Substitutions in a nanobody against a bacterial immunity protein 35 domain-containing protein

Target, a bacterial immunity protein 35 domain-containing protein (possibly a single domain of it): MSDCEKQLRDMCKQYAKEARAGDMRFYPLNYGDEEDHYEAYSIRYIIDGSGKYLGAKLMIAGGGPNVWVDTFEGEIQGFWGSDKCSFPIYDYEYIDDYWEEMYKCLS

Starting nanobody, numbered sequentially along the chain: DVQLQASGGGSVQAGGSLRLSCVASQNVSSFTRLGWYRQVPGSQRERVALIKYDVTAYAGSVEGRFTISRDNAKNSIYLQMNNLKPEDSAVYYCRATLSGPYWGQGTQVTVSS

Computed backbone of the complex, before any changes:
């Protein structure tokens, strides 16, 4: 395993651990503490043919390795060049619920 | 309050089939998510299959072998498990989400080589 591949896997494993703990929130935890939330640098919605929300893909790290949250598959997905990995998020629904509400706000 | 009753577990030889059932105390069409999870001792529960609205998803380890379905008339969720392997041995739990998640009591599946 290359140093880059190991770094990618370690990074994604940590994100998955945080997501499983319920710590991957995309809104402020407190009124004035916006540093305690995640930012999505790219947001892609997964919808069916009638426009109904099924999930979202959210880029949470970019610039070198790219790390995505996929709320339909329920996993963290990492990409760095030709290297890739995934780690499941067992209790992902709070992320999916948040982005479903964000999707509904577009209309 | 929603209650889920899981059943259909048992012992089977590798390569065999089982069908799990989960009966809900209210209309299953009202839930946003219906699913099956499994747990071996010492591990966290893992998602095996999901229905979100009318779309299904499966864990890679069971794709092509397991099929989740529902029967709204019977308020039931099913997991058809084919070509079972010893690695599939676990307690299986149904899960449904409305305002919050609800879990079945679990049903044991044991696959012998």
């Amino acid at each position: 395993m290359s140093d880059c591949e190991k770094q990618l896997r370690d990074m994604c494993k940590q994100y998955a651990k945080e997501a499983r703990a319920g710590d991957m929130r995309f809104y402020p935890l407190n009124y004035g503490d916006e540093e305690d939330h995640y930012e999505a640098y790219s947001i892609r919605y997964i919808i069916d043919g009638s426009g109904k929300y099924l999930g979202a893909k959210l880029m949470i790290a970019g610039g070198g390795p790219n790390v995505w949250v996929d709320t339909f598959e329920g996993e963290i997905q990492g990409f760095w060049g030709s290297d890739k990995c995934s780690f499941p998020i067992y209790d992902y629904e709070y992320i999916d619920d948040y982005w479903e509400e964000m999707y509904k706000c577009l209309s | 309050d929603v209650q889920l009753q899981a059943s259909g577990g048992g012992s089977v030889q590798a390569g065999g089939s089982l069908r799990l059932s989960c009966v809900a105390s209210q209309n299953v069409s009202s839930f946003t998510r219906l699913g099956w999870y499994r747990q071996v001792p010492g591990s966290q529960r893992e998602r095996v299959a999901l229905i979100k609205y009318d779309v299904t998803a499966y864990a890679g380890s069971v794709e092509g072998r397991f099929t989740i379905s529902r029967d709204n008339a019977k308020n039931s969720i099913y997991l058809q498990m084919n070509n079972l392997k010893p690695e599939d041995s676990a307690v299986y739990y149904c899960r449904a989400t409305l305002s919050g998640p609800y879990w079945g009591q679990g049903t044991q599946v044991t696959v012998s080589s």

All structures and changes in binding described here were predicted by computation, and none was observed experimentally.

Candidate 1. The paired substitutions L50->F/T97->S were predicted to improve binding greatly over the starting nanobody. In CDR2, L50 had only grazed target F72 and Y92, whereas F50 packed against F72, a plausible pairing of aromatic rings. In CDR3, T97 had lacked a stable contact, whereas S97 lay against the target's helical E93 and hydrogen-bonded to it. Elsewhere, nanobody R33 gained packing on target Y92, Q44 packing on target P88, and R45 a backbone hydrogen bond to target Y90. Neither substitution could be credited alone, and both were carried forward as the reference.

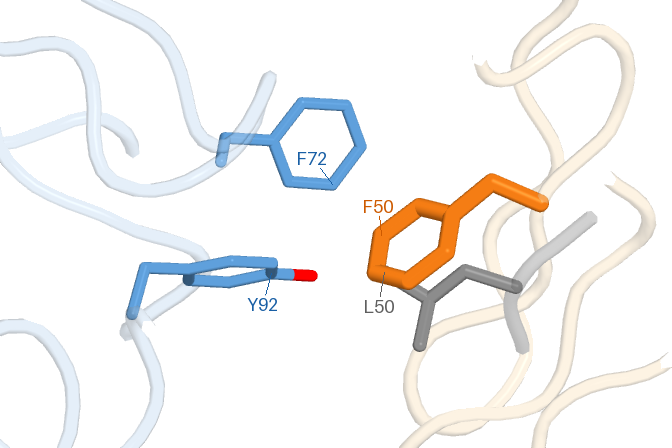
L50->F beside target F72 and Y92, with the old side chain in gray, the new one in orange and target residues in blue. Each close-up shows one of several predicted models, with close polar atoms joined by dashes; the description keeps to bonds found in a majority of the models.

Candidate 2. R95->I, in CDR3, was predicted to impair binding severely. The arginine had formed a salt bridge with target E93 and a hydrogen bond to the backbone of target Y90. An isoleucine side chain can supply neither, which probably explains why no reliable complex was obtained.

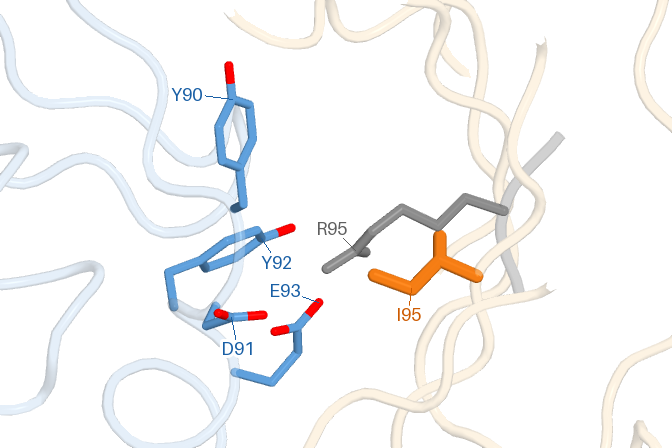
R95->I with target Y90, D91, Y92 and E93.

Candidate 3. For Y53->F, in CDR2, the prediction was strongly impaired binding. Nanobody Y53 had rested against target K52 and hydrogen-bonded to target E100. With phenylalanine, the nanobody could not be placed with any certainty. Because the two residues differ only by a hydroxyl, the bond to E100 appeared to matter.

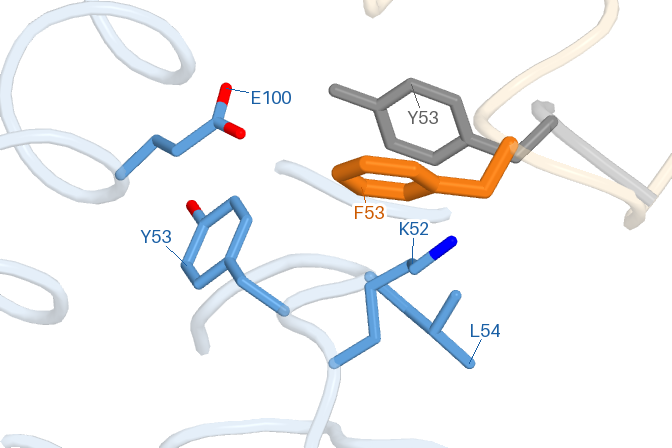
Nanobody Y53->F with target K52, Y53, L54 and E100.

Candidate 4. S99->L, in CDR3, was predicted to impair binding markedly. Serine had lightly touched target E93 and D97, and leucine kept only the marginal contact with E93. So small a change in contacts did not explain the result, although a hydrophobic group may be unwelcome beside these carboxylates.

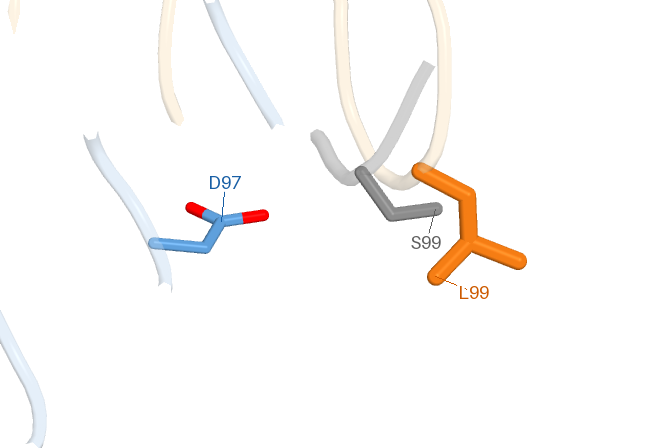
S99->L near target D97.

Candidate 5. Together, the CDR2 substitutions F50->L/V55->I were predicted to impair binding greatly. In the reference, F50 packed on target F72 and V55 on L54 in a target strand, but the variant had no dependable binding mode. Loss of the aromatic ring, the extra bulk of isoleucine or both could have been responsible.

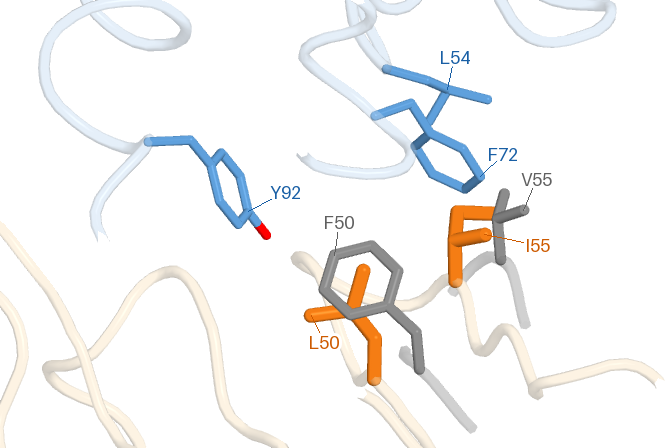
F50->L/V55->I with target L54, F72 and Y92.

Candidate 6. Predicted binding was also badly impaired by V55->P. Valine had made a hydrophobic contact with target L54, and no credible complex emerged with proline. Proline restricts the backbone and lacks an amide hydrogen, so it may have distorted CDR2 as well as altering the fit to L54.

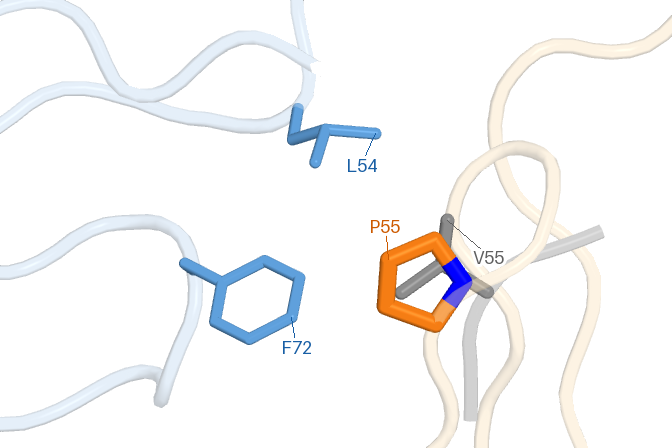
V55->P with target L54 and F72.

Candidate 7. R33->K/S97->I was predicted to impair binding sharply. R33, in CDR1, had packed on target Y92 and E93 and formed salt bridges with D96 and D97 of the same helix, while S97 had hydrogen-bonded to target E93. The variant's position on the target was uncertain. Lysine retains the charge but not the broad guanidinium group, and isoleucine lacks a hydroxyl, so either could have contributed.

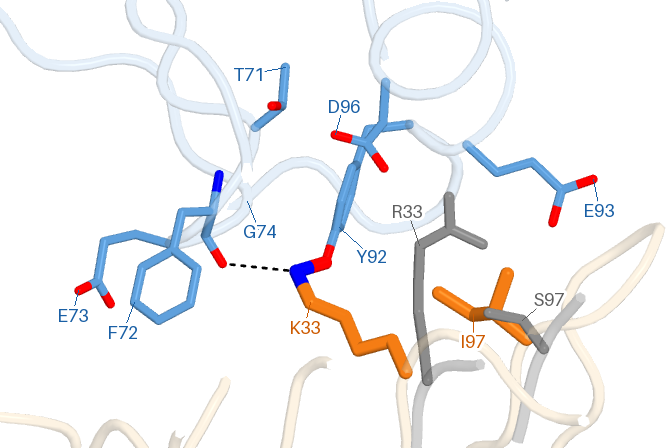
R33->K/S97->I with target T71, F72, E73, G74, Y92, E93 and D96.

Candidate 8. With F50->Y, binding was predicted to be heavily impaired. Phenylalanine had packed on target F72, whereas tyrosine gave no trustworthy arrangement of the two proteins. The added hydroxyl may have lacked room or a polar partner at this hydrophobic contact.

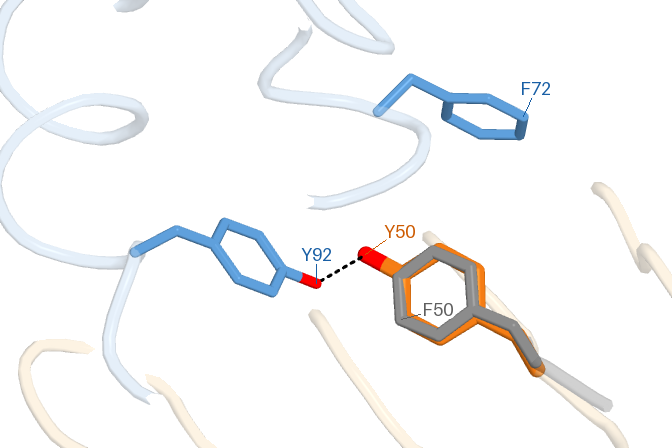
F50->Y with target F72 and Y92.

Candidate 9. R33->H was predicted to impair binding substantially. Arginine's packing and its salt bridges with target D96 and D97 gave way to faint contacts with target Y92, E93 and D96. Histidine is shorter and mostly uncharged at neutral pH, which probably made it a poor partner for the acidic helix.

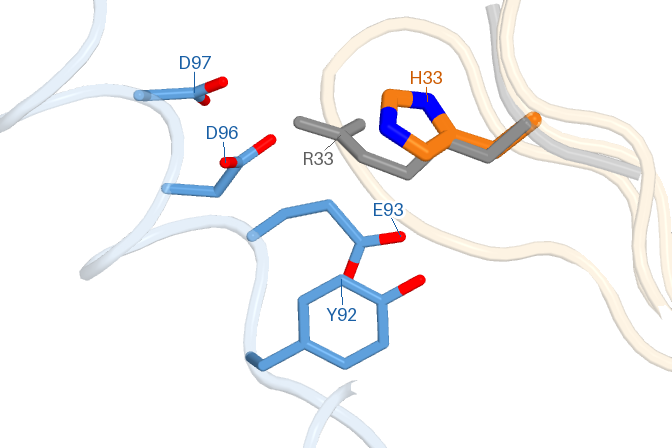
R33->H with target Y92, E93, D96 and D97.

Candidate 10. The model predicted that R95->V would impair binding severely. Valine made no persistent contact with the target, forfeiting the salt bridge to E93 and the hydrogen bond to the Y90 backbone. Taken with the isoleucine variant, this suggested that the position needed arginine's reach and charge.

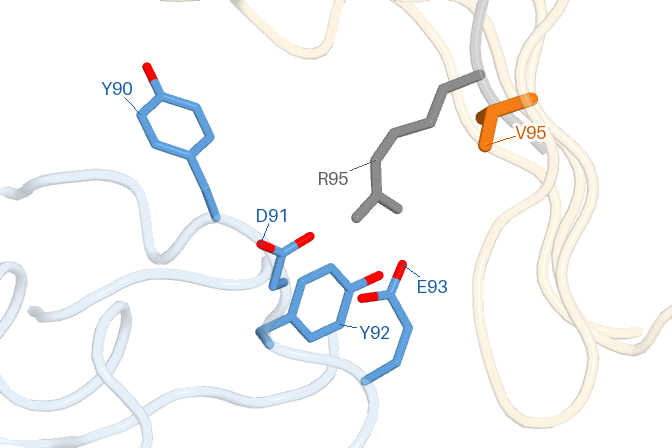
R95->V with target Y90, D91, Y92 and E93.

Candidate 11. S99->N was predicted to leave binding essentially unchanged. Asparagine, like serine, only brushed target E93 and D97. A polar replacement thus seemed tolerable where leucine had not been, but it added no interaction, and the reference kept serine.

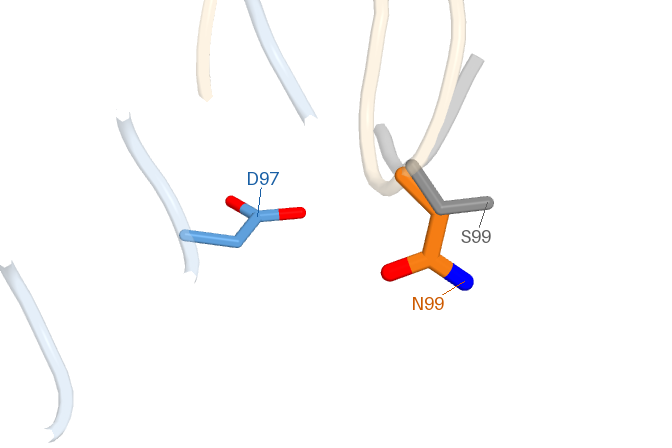
S99->N near target D97.

Candidate 12. S99->H was predicted to improve binding. In place of serine's glancing contacts with target E93 and D97, histidine formed a hydrogen bond to D97. Its imidazole ring probably presented a donor at a distance and angle that serine and asparagine had not achieved. H99 joined F50 and S97 in the new reference.

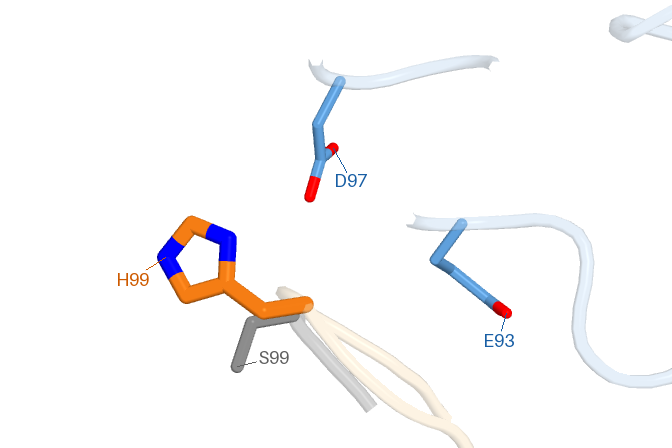
S99->H with target E93 and D97.

Candidate 13. Binding was predicted to be greatly impaired by S97->Y. Tyrosine still packed on target E93 but lost serine's hydrogen bond to it. Nanobody R47 gained a hydrogen bond to target Y92 and R95 a salt bridge with target D91, but R33 lost its packing on target Y92, and nanobody K52 no longer packed on target L54 and F72. These scattered changes suggested that the large ring had shifted the interface.

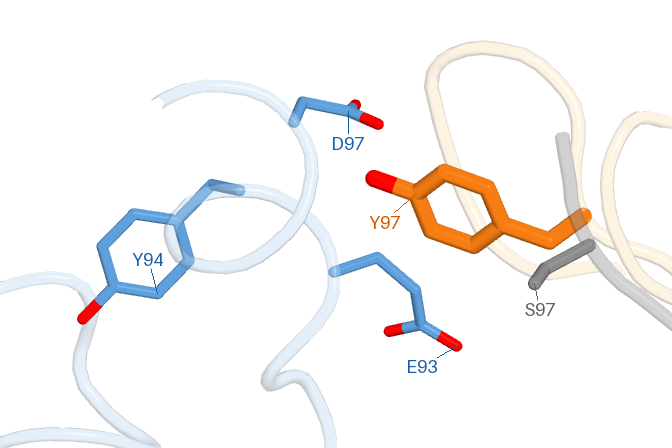
S97->Y with target E93, Y94 and D97.

Candidate 14. For R33->L, a large impairment of binding was predicted. The packing of arginine on target Y92 and E93 and its salt bridges with D96 and D97 had no clear counterpart, as no reliable complex formed in the model. As with histidine, the loss of charge and length was the likely cause.

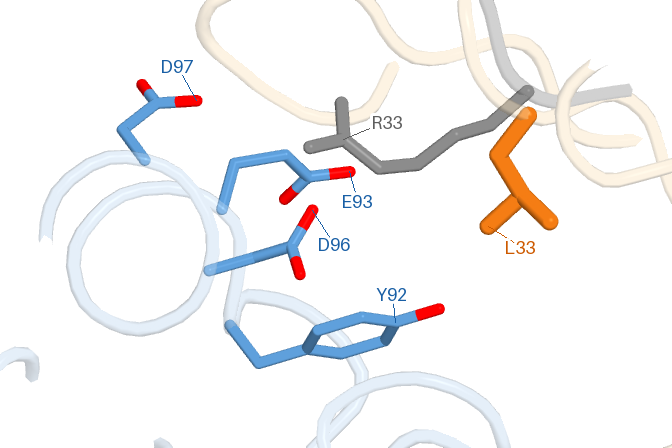
R33->L with target Y92, E93, D96 and D97.

Candidate 15. V55->E was predicted to impair binding strongly. Valine had packed on target L54, whereas the glutamate variant had no well-defined placement. A carboxylate is a poor match for leucine and may also have been repelled by target D48. Together with the proline result, this pointed to a close fit for valine.

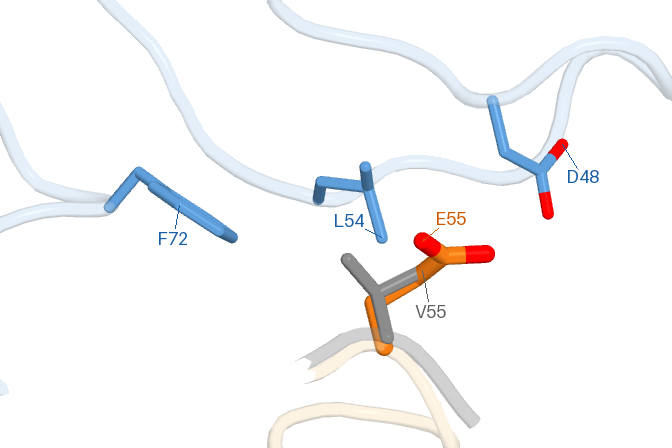
V55->E with target D48, L54 and F72.

Candidate 16. Y53->Q was predicted to impair binding. Glutamine preserved the packing on target K52 but, despite being polar, did not reproduce tyrosine's hydrogen bond to target E100. Both replacements at this position therefore supported a role for the tyrosine hydroxyl, although the contacts did not explain why glutamine cost less than phenylalanine.

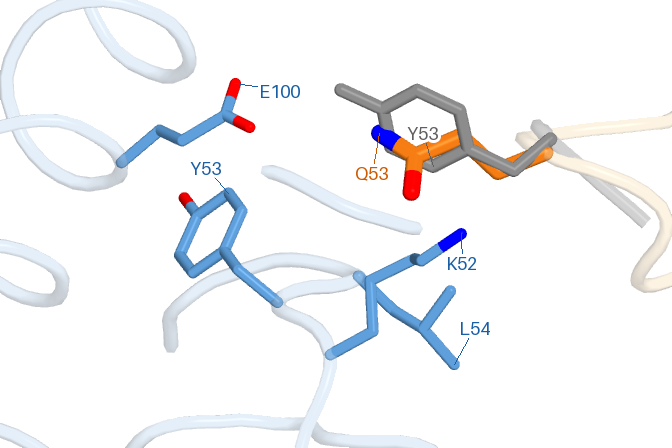
Nanobody Y53->Q with target K52, Y53, L54 and E100.

Candidate 17. K52->R, in the nanobody's CDR2, was predicted to improve binding. Arginine retained lysine's hydrogen bond to the backbone of target L54, its packing on L54 and F72, and its salt bridge with D96. It also formed a salt bridge with target E100, which lysine had made in the starting design but not in the reference. The wider guanidinium group probably spanned both carboxylates more readily. Although nanobody P101 lost its packing on target D91, the substitution was kept.

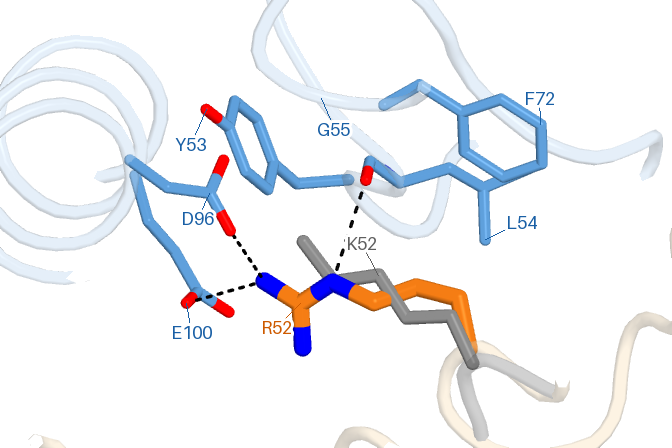
Nanobody K52->R with target Y53, L54, G55, F72, D96 and E100.

Candidate 17 was the best design overall. It carried L50->F/K52->R/T97->S/S99->H, had a confidently modelled interface, and was predicted to bind far better than the starting nanobody.

Final nanobody: DVQLQASGGGSVQAGGSLRLSCVASQNVSSFTRLGWYRQVPGSQRERVAFIRYDVTAYAGSVEGRFTISRDNAKNSIYLQMNNLKPEDSAVYYCRASLHGPYWGQGTQVTVSS

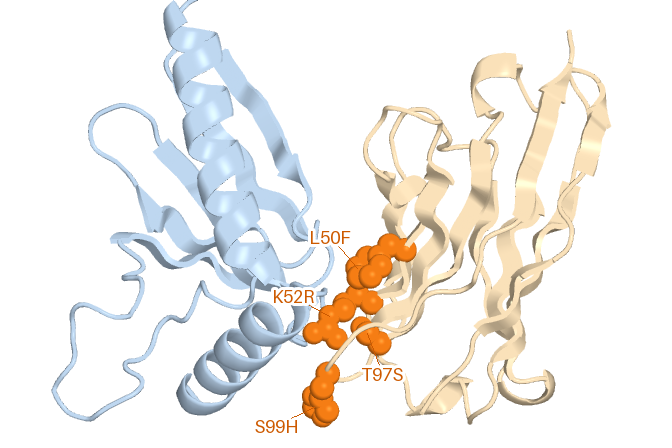
The final complex, with the target in pale blue, the nanobody in pale orange and the side chains that differ from the start as orange spheres.

Overall, the predictions favored positive charges and hydrogen-bond donors facing the target's acidic helix. Nanobody arginines carried much of this surface: R33 paired with target D96 and D97, R52 with D96 and E100, and R95 with E93 and the Y90 backbone. Around them, the preferred residues were tyrosine at nanobody position 53 for target E100, a small serine at 97 for target E93, and histidine at 99 for target D97. Serine, however, was introduced only together with F50.

Beside the helix, the predictions favored closely fitting nonpolar side chains, with nanobody F50 and A57 on target F72 and V55 on target L54. Framework residues Q44, R45 and R47 added contacts with target P88, Y90, F72 and E73, but neither they nor A57 were varied.

The changes to avoid in the nanobody, on these predictions, were shorter, uncharged residues at 33 or 95, loss of tyrosine at 53, a bulky ring at 97, leucine at 99, an added hydroxyl at 50, and proline or a negative charge at 55.